Client: The target is a bacterial thioesterase domain-containing protein: MGFRAPIRVCFGDIDNAGIVYYPRVMHYFHLAMEEFFGSELKIDYAEVIHRRKVSLPTVHLESDFRRRLAYGDRIDMEVTVRRIGRTSITWGYRGYRLREREELAVEGHNVTVCVNNDTFEKMEVPEWLRKTLLPYLREPLEK

The starting nanobody is: EVQLVESGGGLVQAGGSLRLSCVASGIIVRLSMMAWYRQPPGNERDWVATIGDKTIAYADSVKGRFTVSRDNAKNTLYLQMNSLEPEDTATYYCWDGWMNIWGQGTLVTVSS

Computed backbone of the complex, before any changes:
């Protein structure tokens, strides 16, 4: 079953024309990843940070915008794991705009790196996290 | 570019209150998991409080005394600190989990 994070376009996300300012979508991807942890993995992302001492800041992001997003739109953001590297995880995203019909509005990926939240230095993907994410891997691992 | 600027630190007597602010630019506070950390003199940086979309969490040492909040219209994160104790003396830092960005810090000194 594919996981989808519900996202609502808020007034602060739009430009003067009432359309989502596209850099806001970068935040939507990360927000969906955080929701994936809490809702699908049952490990609240705040607990990952503060109990497991790992955070996952974004270091690279690409997106394609297929349909406009406006104030009040609801998006189901599908989250997948595309790659688990030595220190990084690549996440895939497909955002479906929910109006009279469901339409793919945005898709893309980001790369997050594991950061130790005691030292704030880059670290290897911890074994517990690697094992937790493996069942969700949709793409072959690359070196 | 992303920048976090803390303010509101100062000298306060034990039992007093202080409110810290963290103004953000280049990131969206409403959409980011953000936190307050503090570094007591001569010690490592310690977690204080976190706020995200559906998450508010506190370190045990501040629970019940400190409140993290945000004003999305001002893109600002706050830390309300009540019932301050001398061990709360530290430089307080705002942190962004989206890109791992830190502010410059604001000093809080609690006198007995």
């Amino acid at each position: 079953m594919g996981f989808r994070a519900p996202i609502r376009v808020c007034f602060g996300d739009i430009d003067n024309a009432g359309i989502v300012y596209y850099p806001r979508v970068m935040h939507y991807f990360h927000l969906a990843m955080e929701e994936f942890f809490g809702s699908e993995l049952k490990i609240d992302y705040a607990e990952v940070i503060h109990r497991r001492k790992v955070s996952l800041p974004t270091v690279h992001l690409e997106s394609d915008f297929r349909r406009r997003l406006a104030y009040g739109d609801r998006i189901d953001m599908e989250v997948t794991v595309r790659r688990i590297g030595r220190t990084s995880i690549t996440w895939g995203y497909r955002g479906y705009r929910l109006r009279e019909r469901e339409e793919l509005a945005v898709e893309g990926h980001n790369v997050t790196v594991c950061v130790n939240n005691d030292t704030f230095e880059k670290m290897e993907v911890p074994e517990w996290l690697r094992k937790t994410l493996l069942p969700y891997l949709r793409e072959p691992l690359e070196k | 570019e992303v920048q976090l600027v803390e303010s509101g630190g100062g000298l306060v007597q034990a039992g007093g209150s202080l409110r810290l602010s963290c103004v953000a630019s280049g990131i969206i506070v409403r959409l980011s998991m953000m936190a307050w950390y503090r570094q007591p003199p001569g010690n490592e940086r310690d977690w204080v409080a976190t706020i995200g979309d559906k998450t508010i969490a506190y370190a045990d040492s501040v629970k019940g005394r400190f409140t993290v909040s945000r004003d999305n219209a001002k893109n600002t994160l706050y830390l309300q600190m009540n019932s301050l104790e001398p061990e709360d003396t530290a430089t307080y830092y705002c942190w962004d989990g989206w890109m791992n960005i830190w502010g410059q810090g604001t000093l809080v000194t609690v006198s007995s």

Where do they meet?

Consultant: At a largely helical site including target His27, His30, Glu34, Ile49 and His50, with target loops contributing Pro57, Thr58 and Phe120. Structures and outcomes alike come from comparing computed predictions, not from measurement. Numbering is sequential along each chain, not an antibody scheme, and residues are the binder's unless marked as the target's.

Client: Evaluate p.Ile28Asp + p.Arg30Tyr + p.Gly97Tyr: better binder, worse, or equivalent?

Consultant: Far worse, as predicted. Originally, Ile28 lies against target Arg24 and His27, Arg30 forms a salt bridge with target Asp13, and Gly97 grazes the surface. The mutant has no reliable placement. Lost packing, lost charge pairing or crowding could each contribute.

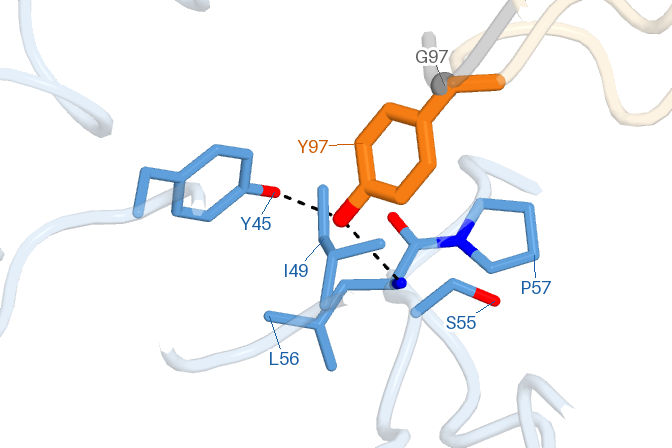
Close-up of p.Gly97Tyr, old side chain gray and new orange, with target Tyr45, Ile49 and Pro57 in blue. Only one of the repeated predictions is pictured each time, with dashes for its possible hydrogen bonds; the text counts only contacts that most of the models share.

Client: Classify p.Ile27Leu + p.Leu31Gln + p.Ser32Tyr: enhancing, neutral, or detrimental?

Consultant: Strongly detrimental to predicted affinity. In CDR1, Leu31 rests on target His27 and Tyr28, while Ile27 and Ser32 only brush that histidine. Polar glutamine may suit those rings poorly, but the mutant's pose is uncertain.

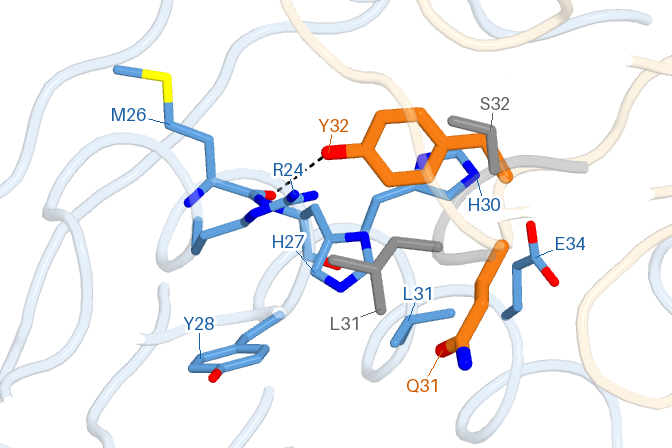
Substitutions p.Leu31Gln + p.Ser32Tyr with target His27, Tyr28 and His30.

Client: How does p.Leu31Ala + p.Thr55Ile affect the bound state?

Consultant: The modelled complex is greatly destabilised, with no dependable pose. Alanine removes most of Leu31's packing surface, while isoleucine replaces a threonine lying against target Ala46. Their effects cannot be separated.

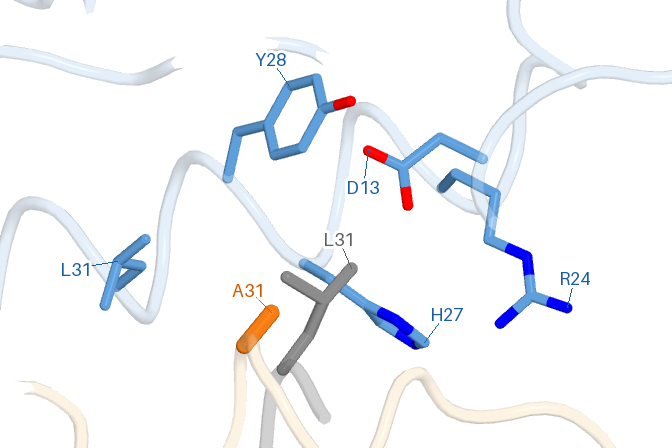
Substitution p.Leu31Ala with target His27 and Tyr28.

Client: Does p.Leu31His + p.Asp53Pro favour or disfavour binding?

Consultant: It disfavours predicted binding. Histidine makes position 31 more polar, and proline may constrain CDR2 where Asp53 meets the target's own Leu31. The new contacts are unresolved.

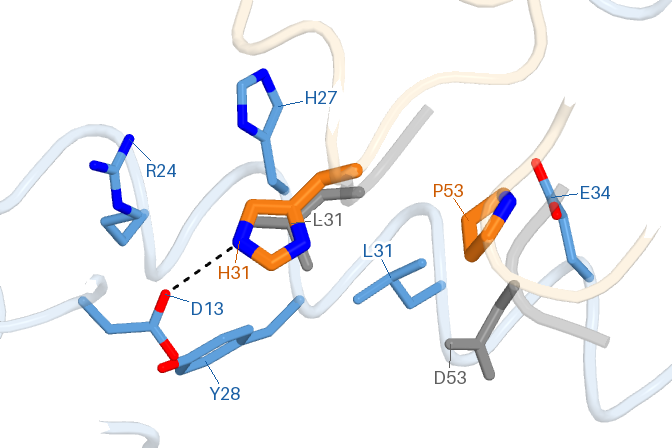
Substitutions p.Leu31His + p.Asp53Pro with target His27, Tyr28 and Leu31.

Client: Is p.Leu31Phe + p.Thr50Ala better, worse, or equivalent?

Consultant: Far worse in the prediction, without a trustworthy pose. Alanine cannot keep Thr50's hydroxyl, its likely hydrogen-bonding link to target His50. Phenylalanine, though hydrophobic, may fit poorly in leucine's space.

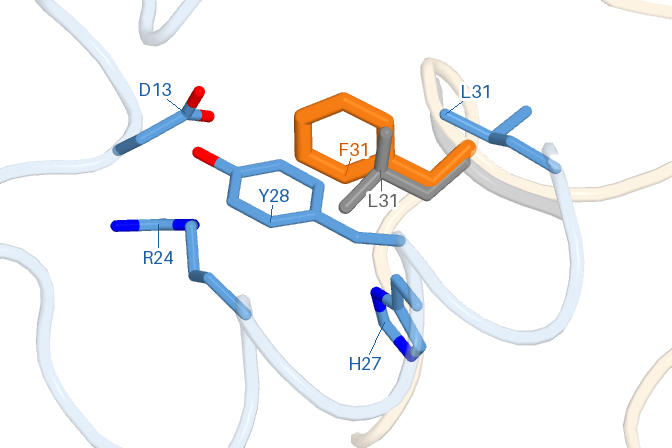
Substitution p.Leu31Phe with target Arg24, His27 and Tyr28.

Client: How would you classify p.Asp53Gly + p.Trp98Leu?

Consultant: About neutral for computed affinity, so the starting design remains the current lead. Leu98 keeps tryptophan's packing against target His27 and His30 and its backbone hydrogen bond to target Thr58. It and Met99 also reach target Met26, and Arg45 meets target Phe120. Gly53 gives up contact with target Leu31 but removes a negative charge near target Glu35. Gains and losses may cancel.

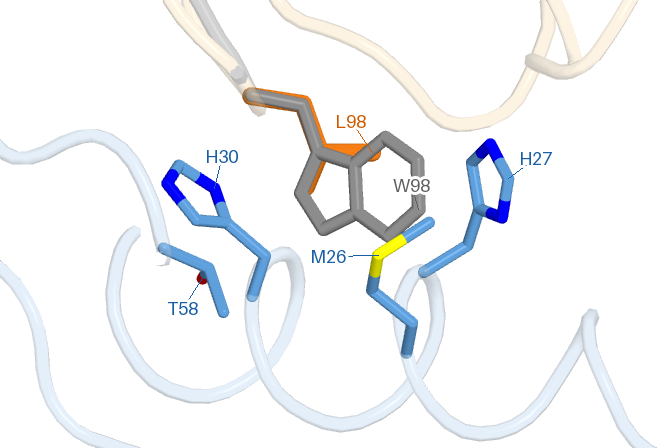
Substitution p.Trp98Leu with target Met26, His27, His30 and Thr58.

Client: What does p.Gly97Ala do to the bound state?

Consultant: It is predicted to stabilise it, and this mutant becomes the current lead. This CDR3 position still touches the target only lightly, but now approaches target Ile49. The methyl may fill a little space or steady the loop; the contacts alone do not explain the gain.

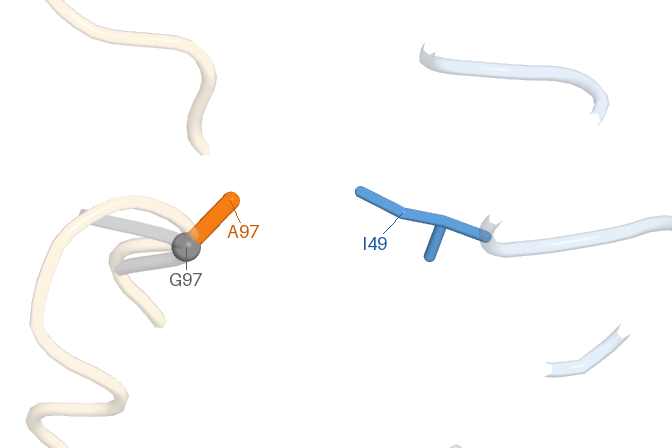
Substitution p.Gly97Ala with target Ile49.

Client: Comment on whether p.Ile27Val + p.Ser32Gly + p.Trp98Leu favours binding.

Consultant: It strongly disfavours modelled binding, leaving no clear pose. Trp98 in the current lead contacts target Met26, His30 and Thr58. Leucine there is tolerated in the earlier combination, so suspicion falls on the CDR1 substitutions beside target His27, or on a mismatch with Ala97.

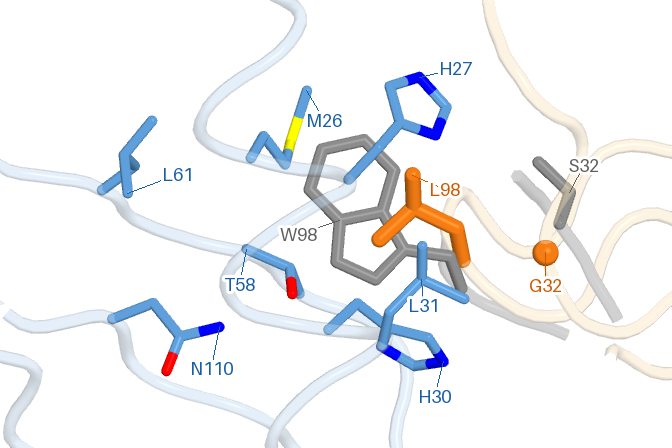
Substitutions p.Trp98Leu + p.Ser32Gly with target Met26, His27 and His30.

Client: Evaluate p.Arg30Lys + p.Ser32Ile.

Consultant: A far worse predicted binder, whose position is uncertain. Arg30 touches target Cys10 and pairs with target Asp13. Lysine keeps the charge but has less reach, while branched isoleucine may crowd target His27. Either could be responsible.

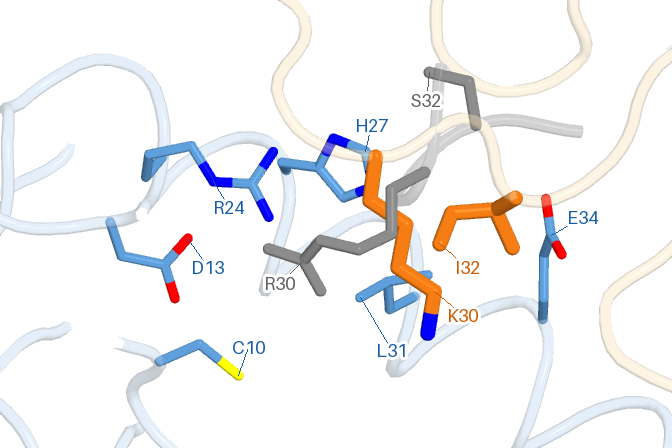
Substitutions p.Arg30Lys + p.Ser32Ile with target Cys10, Asp13 and His27.

Client: Classify p.Ile28Val + p.Thr50Met + p.Ala97Met.

Consultant: Highly detrimental to expected affinity. Position 28 shrinks, position 50 loses its hydroxyl beside target His50, and Met97 may be too long for the space near target Ile49 and Pro57. No reliable pose distinguishes these explanations.

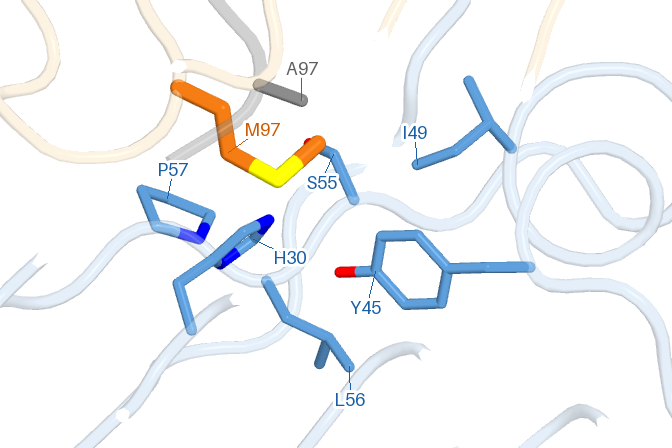
Substitution p.Ala97Met with target His30, Ile49 and Pro57.

Client: How would you characterise the impact of p.Met34Leu + p.Trp98His?

Consultant: The computed bound state is stabilised, and both substitutions enter the current lead. His98 keeps the packing against target His30 and the backbone bond to target Thr58, and adds a hydrogen bond to target Glu34, a natural partner for its polar ring. Asp53 also no longer sits close to the like-charged target Glu35. Leu34 makes no lasting target contact but could act within the nanobody, so neither earns sole credit.

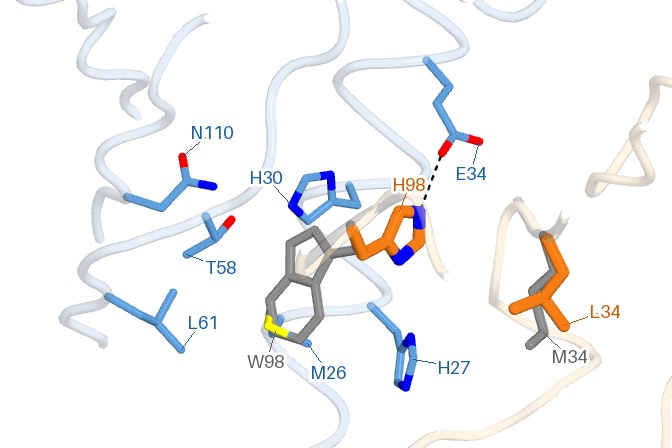
Substitutions p.Trp98His + p.Met34Leu with target His30, Glu34 and Thr58.

Client: Does p.Ile28Val alone favour or disfavour binding?

Consultant: It is predicted to do neither, and the current lead stands. Valine retains the packing against target Arg24 and His27 and the backbone hydrogen bond to the latter, so isoleucine's extra carbon seems dispensable.

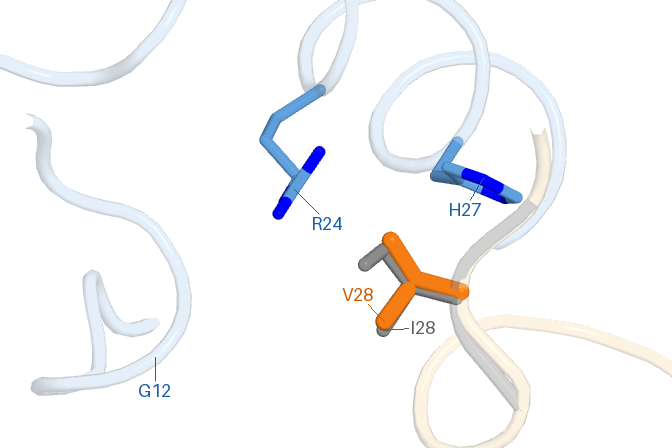
Substitution p.Ile28Val with target Gly12, Arg24 and His27.

Client: Evaluate p.Lys54Leu: better, worse, or equivalent?

Consultant: Roughly equivalent in predicted binding, and it is not kept. The salt bridge to target Glu35 becomes packing against the same residue. Elsewhere, Met33 and His98 gain contacts while Asp53 and Trp95 lose some. This charge pair appears replaceable.

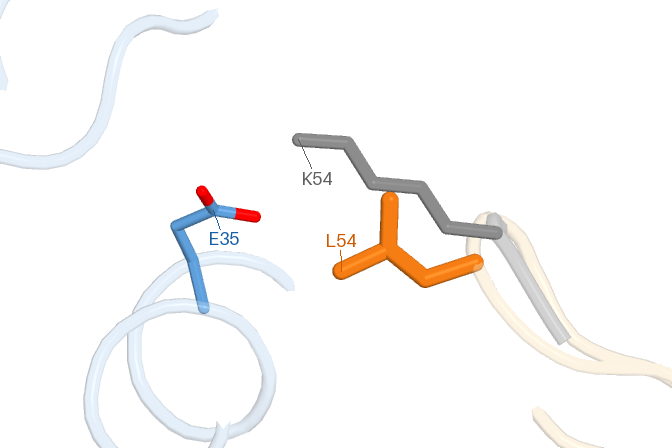
Substitution p.Lys54Leu with target Glu35.

Client: Is p.Arg30Asp + p.Leu31Pro enhancing, neutral, or detrimental?

Consultant: Severely detrimental to modelled affinity, with no settled pose. Aspartate would face target Asp13 with a like charge, and proline may distort the loop where Leu31 lies against target His27 and target Leu31.

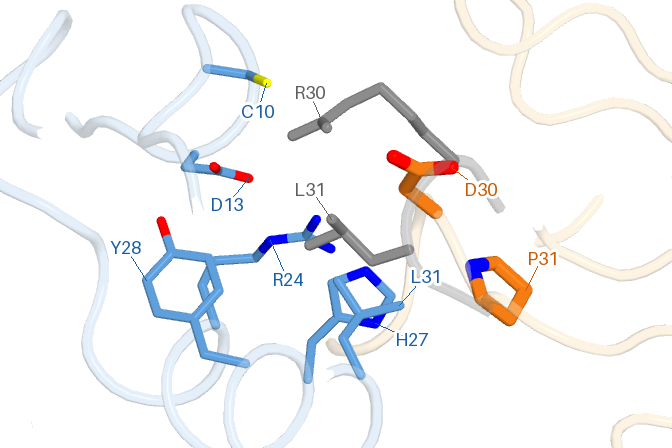
Substitutions p.Leu31Pro + p.Arg30Asp with target Asp13, His27 and Leu31.

Client: How does p.Ile28Val + p.Ala97Val + p.Asn100Phe affect the bound state?

Consultant: The predicted complex is stabilised, and all three join the current lead. Asn100 contacts only target Pro57, whereas Phe100 spreads across target Ser55, Pro57, Val115 and Phe120, a mostly nonpolar patch suited to an aromatic ring. Val97 now rests against target Ile49, although neighbouring Trp95 loses target Ser55 and Asn117. Val28 keeps its contacts and is neutral alone, so the gain probably comes from CDR3.

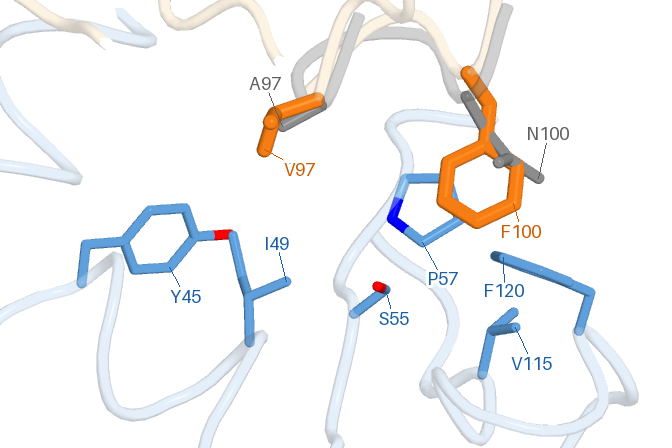
Substitutions p.Asn100Phe + p.Ala97Val with target Ile49, Pro57, Val115 and Phe120.

Client: Does p.Val28Thr + p.Lys54Tyr + p.Thr55Phe favour or disfavour binding?

Consultant: It heavily disfavours computed binding. Threonine adds polarity beside target Arg24 and His27. Bulky rings replace Lys54, paired with target Glu35, and Thr55, which now hydrogen-bonds to target Asp44. Since Leu54 is tolerated, losing the salt bridge alone is an unlikely explanation, but the new contacts are unknown.

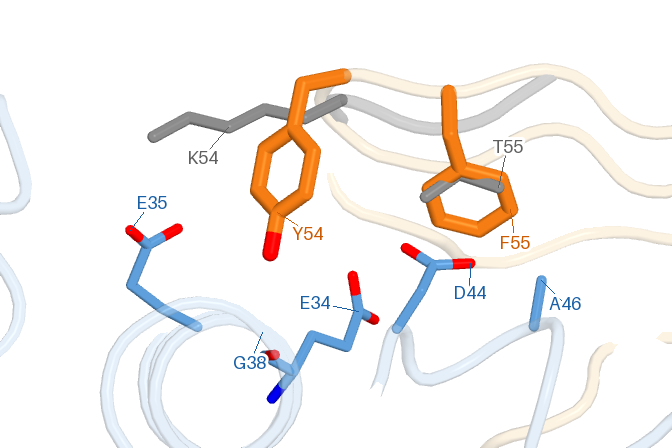
Substitutions p.Lys54Tyr + p.Thr55Phe laid onto the earlier design's pose, with target Glu35, Asp44 and Ala46.

Client: Evaluate p.Thr50Val + p.Phe100Leu.

Consultant: A far worse binder by prediction, with no credible placement. Valine matches threonine's shape, but its side chain cannot hydrogen-bond to target His50. Leucine probably covers less of the patch around target Val115 and Phe120. Neither effect is isolated.

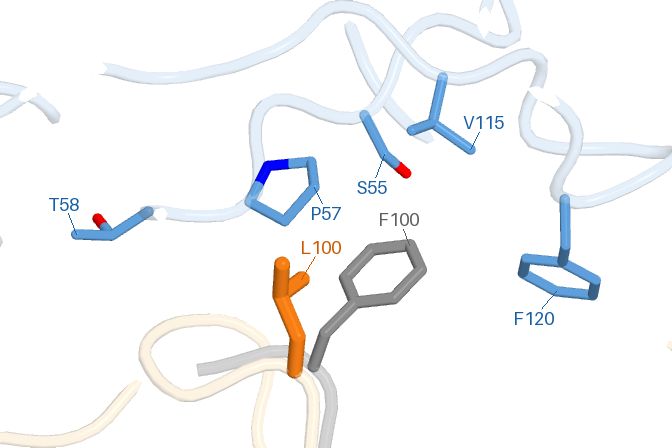
Substitution p.Phe100Leu laid onto the earlier design's pose, with target Pro57, Val115 and Phe120.

Client: Which design is best overall?

Consultant: The one carrying p.Ile28Val + p.Met34Leu + p.Gly97Val + p.Trp98His + p.Asn100Phe. It is predicted to bind far better than the start, with a confidently modelled interface: EVQLVESGGGLVQAGGSLRLSCVASGIVVRLSMLAWYRQPPGNERDWVATIGDKTIAYADSVKGRFTVSRDNAKNTLYLQMNSLEPEDTATYYCWDVHMFIWGQGTLVTVSS

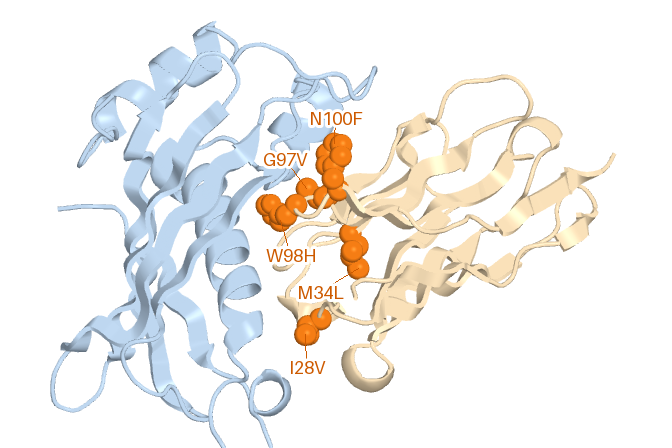
The final complex, target pale blue and binder pale orange, with side chains that differ from the start as orange spheres.

Client: What does this target want from a binder?

Consultant: In CDR3, the predictions favour a compact hydrophobic residue at 97 against target Ile49, histidine at 98 bonding to target Glu34 and Thr58, and an aromatic ring at 100 over target Pro57, Val115 and Phe120.

They also favour keeping isoleucine or valine at 28, arginine at 30 opposite target Asp13, leucine at 31 against target His27, and threonine at 50 beside target His50. Framework residues contribute too: Trp47 bonds to target His50, Tyr37 to target Asn117, and Trp102 meets target Phe120. Position 54 accepts lysine or leucine.

They argue against replacing residues 30 to 32, removing the hydroxyl at 50, or placing large side chains at 55 or 97. Those warnings come from combined substitutions, so they mark risks rather than individual causes.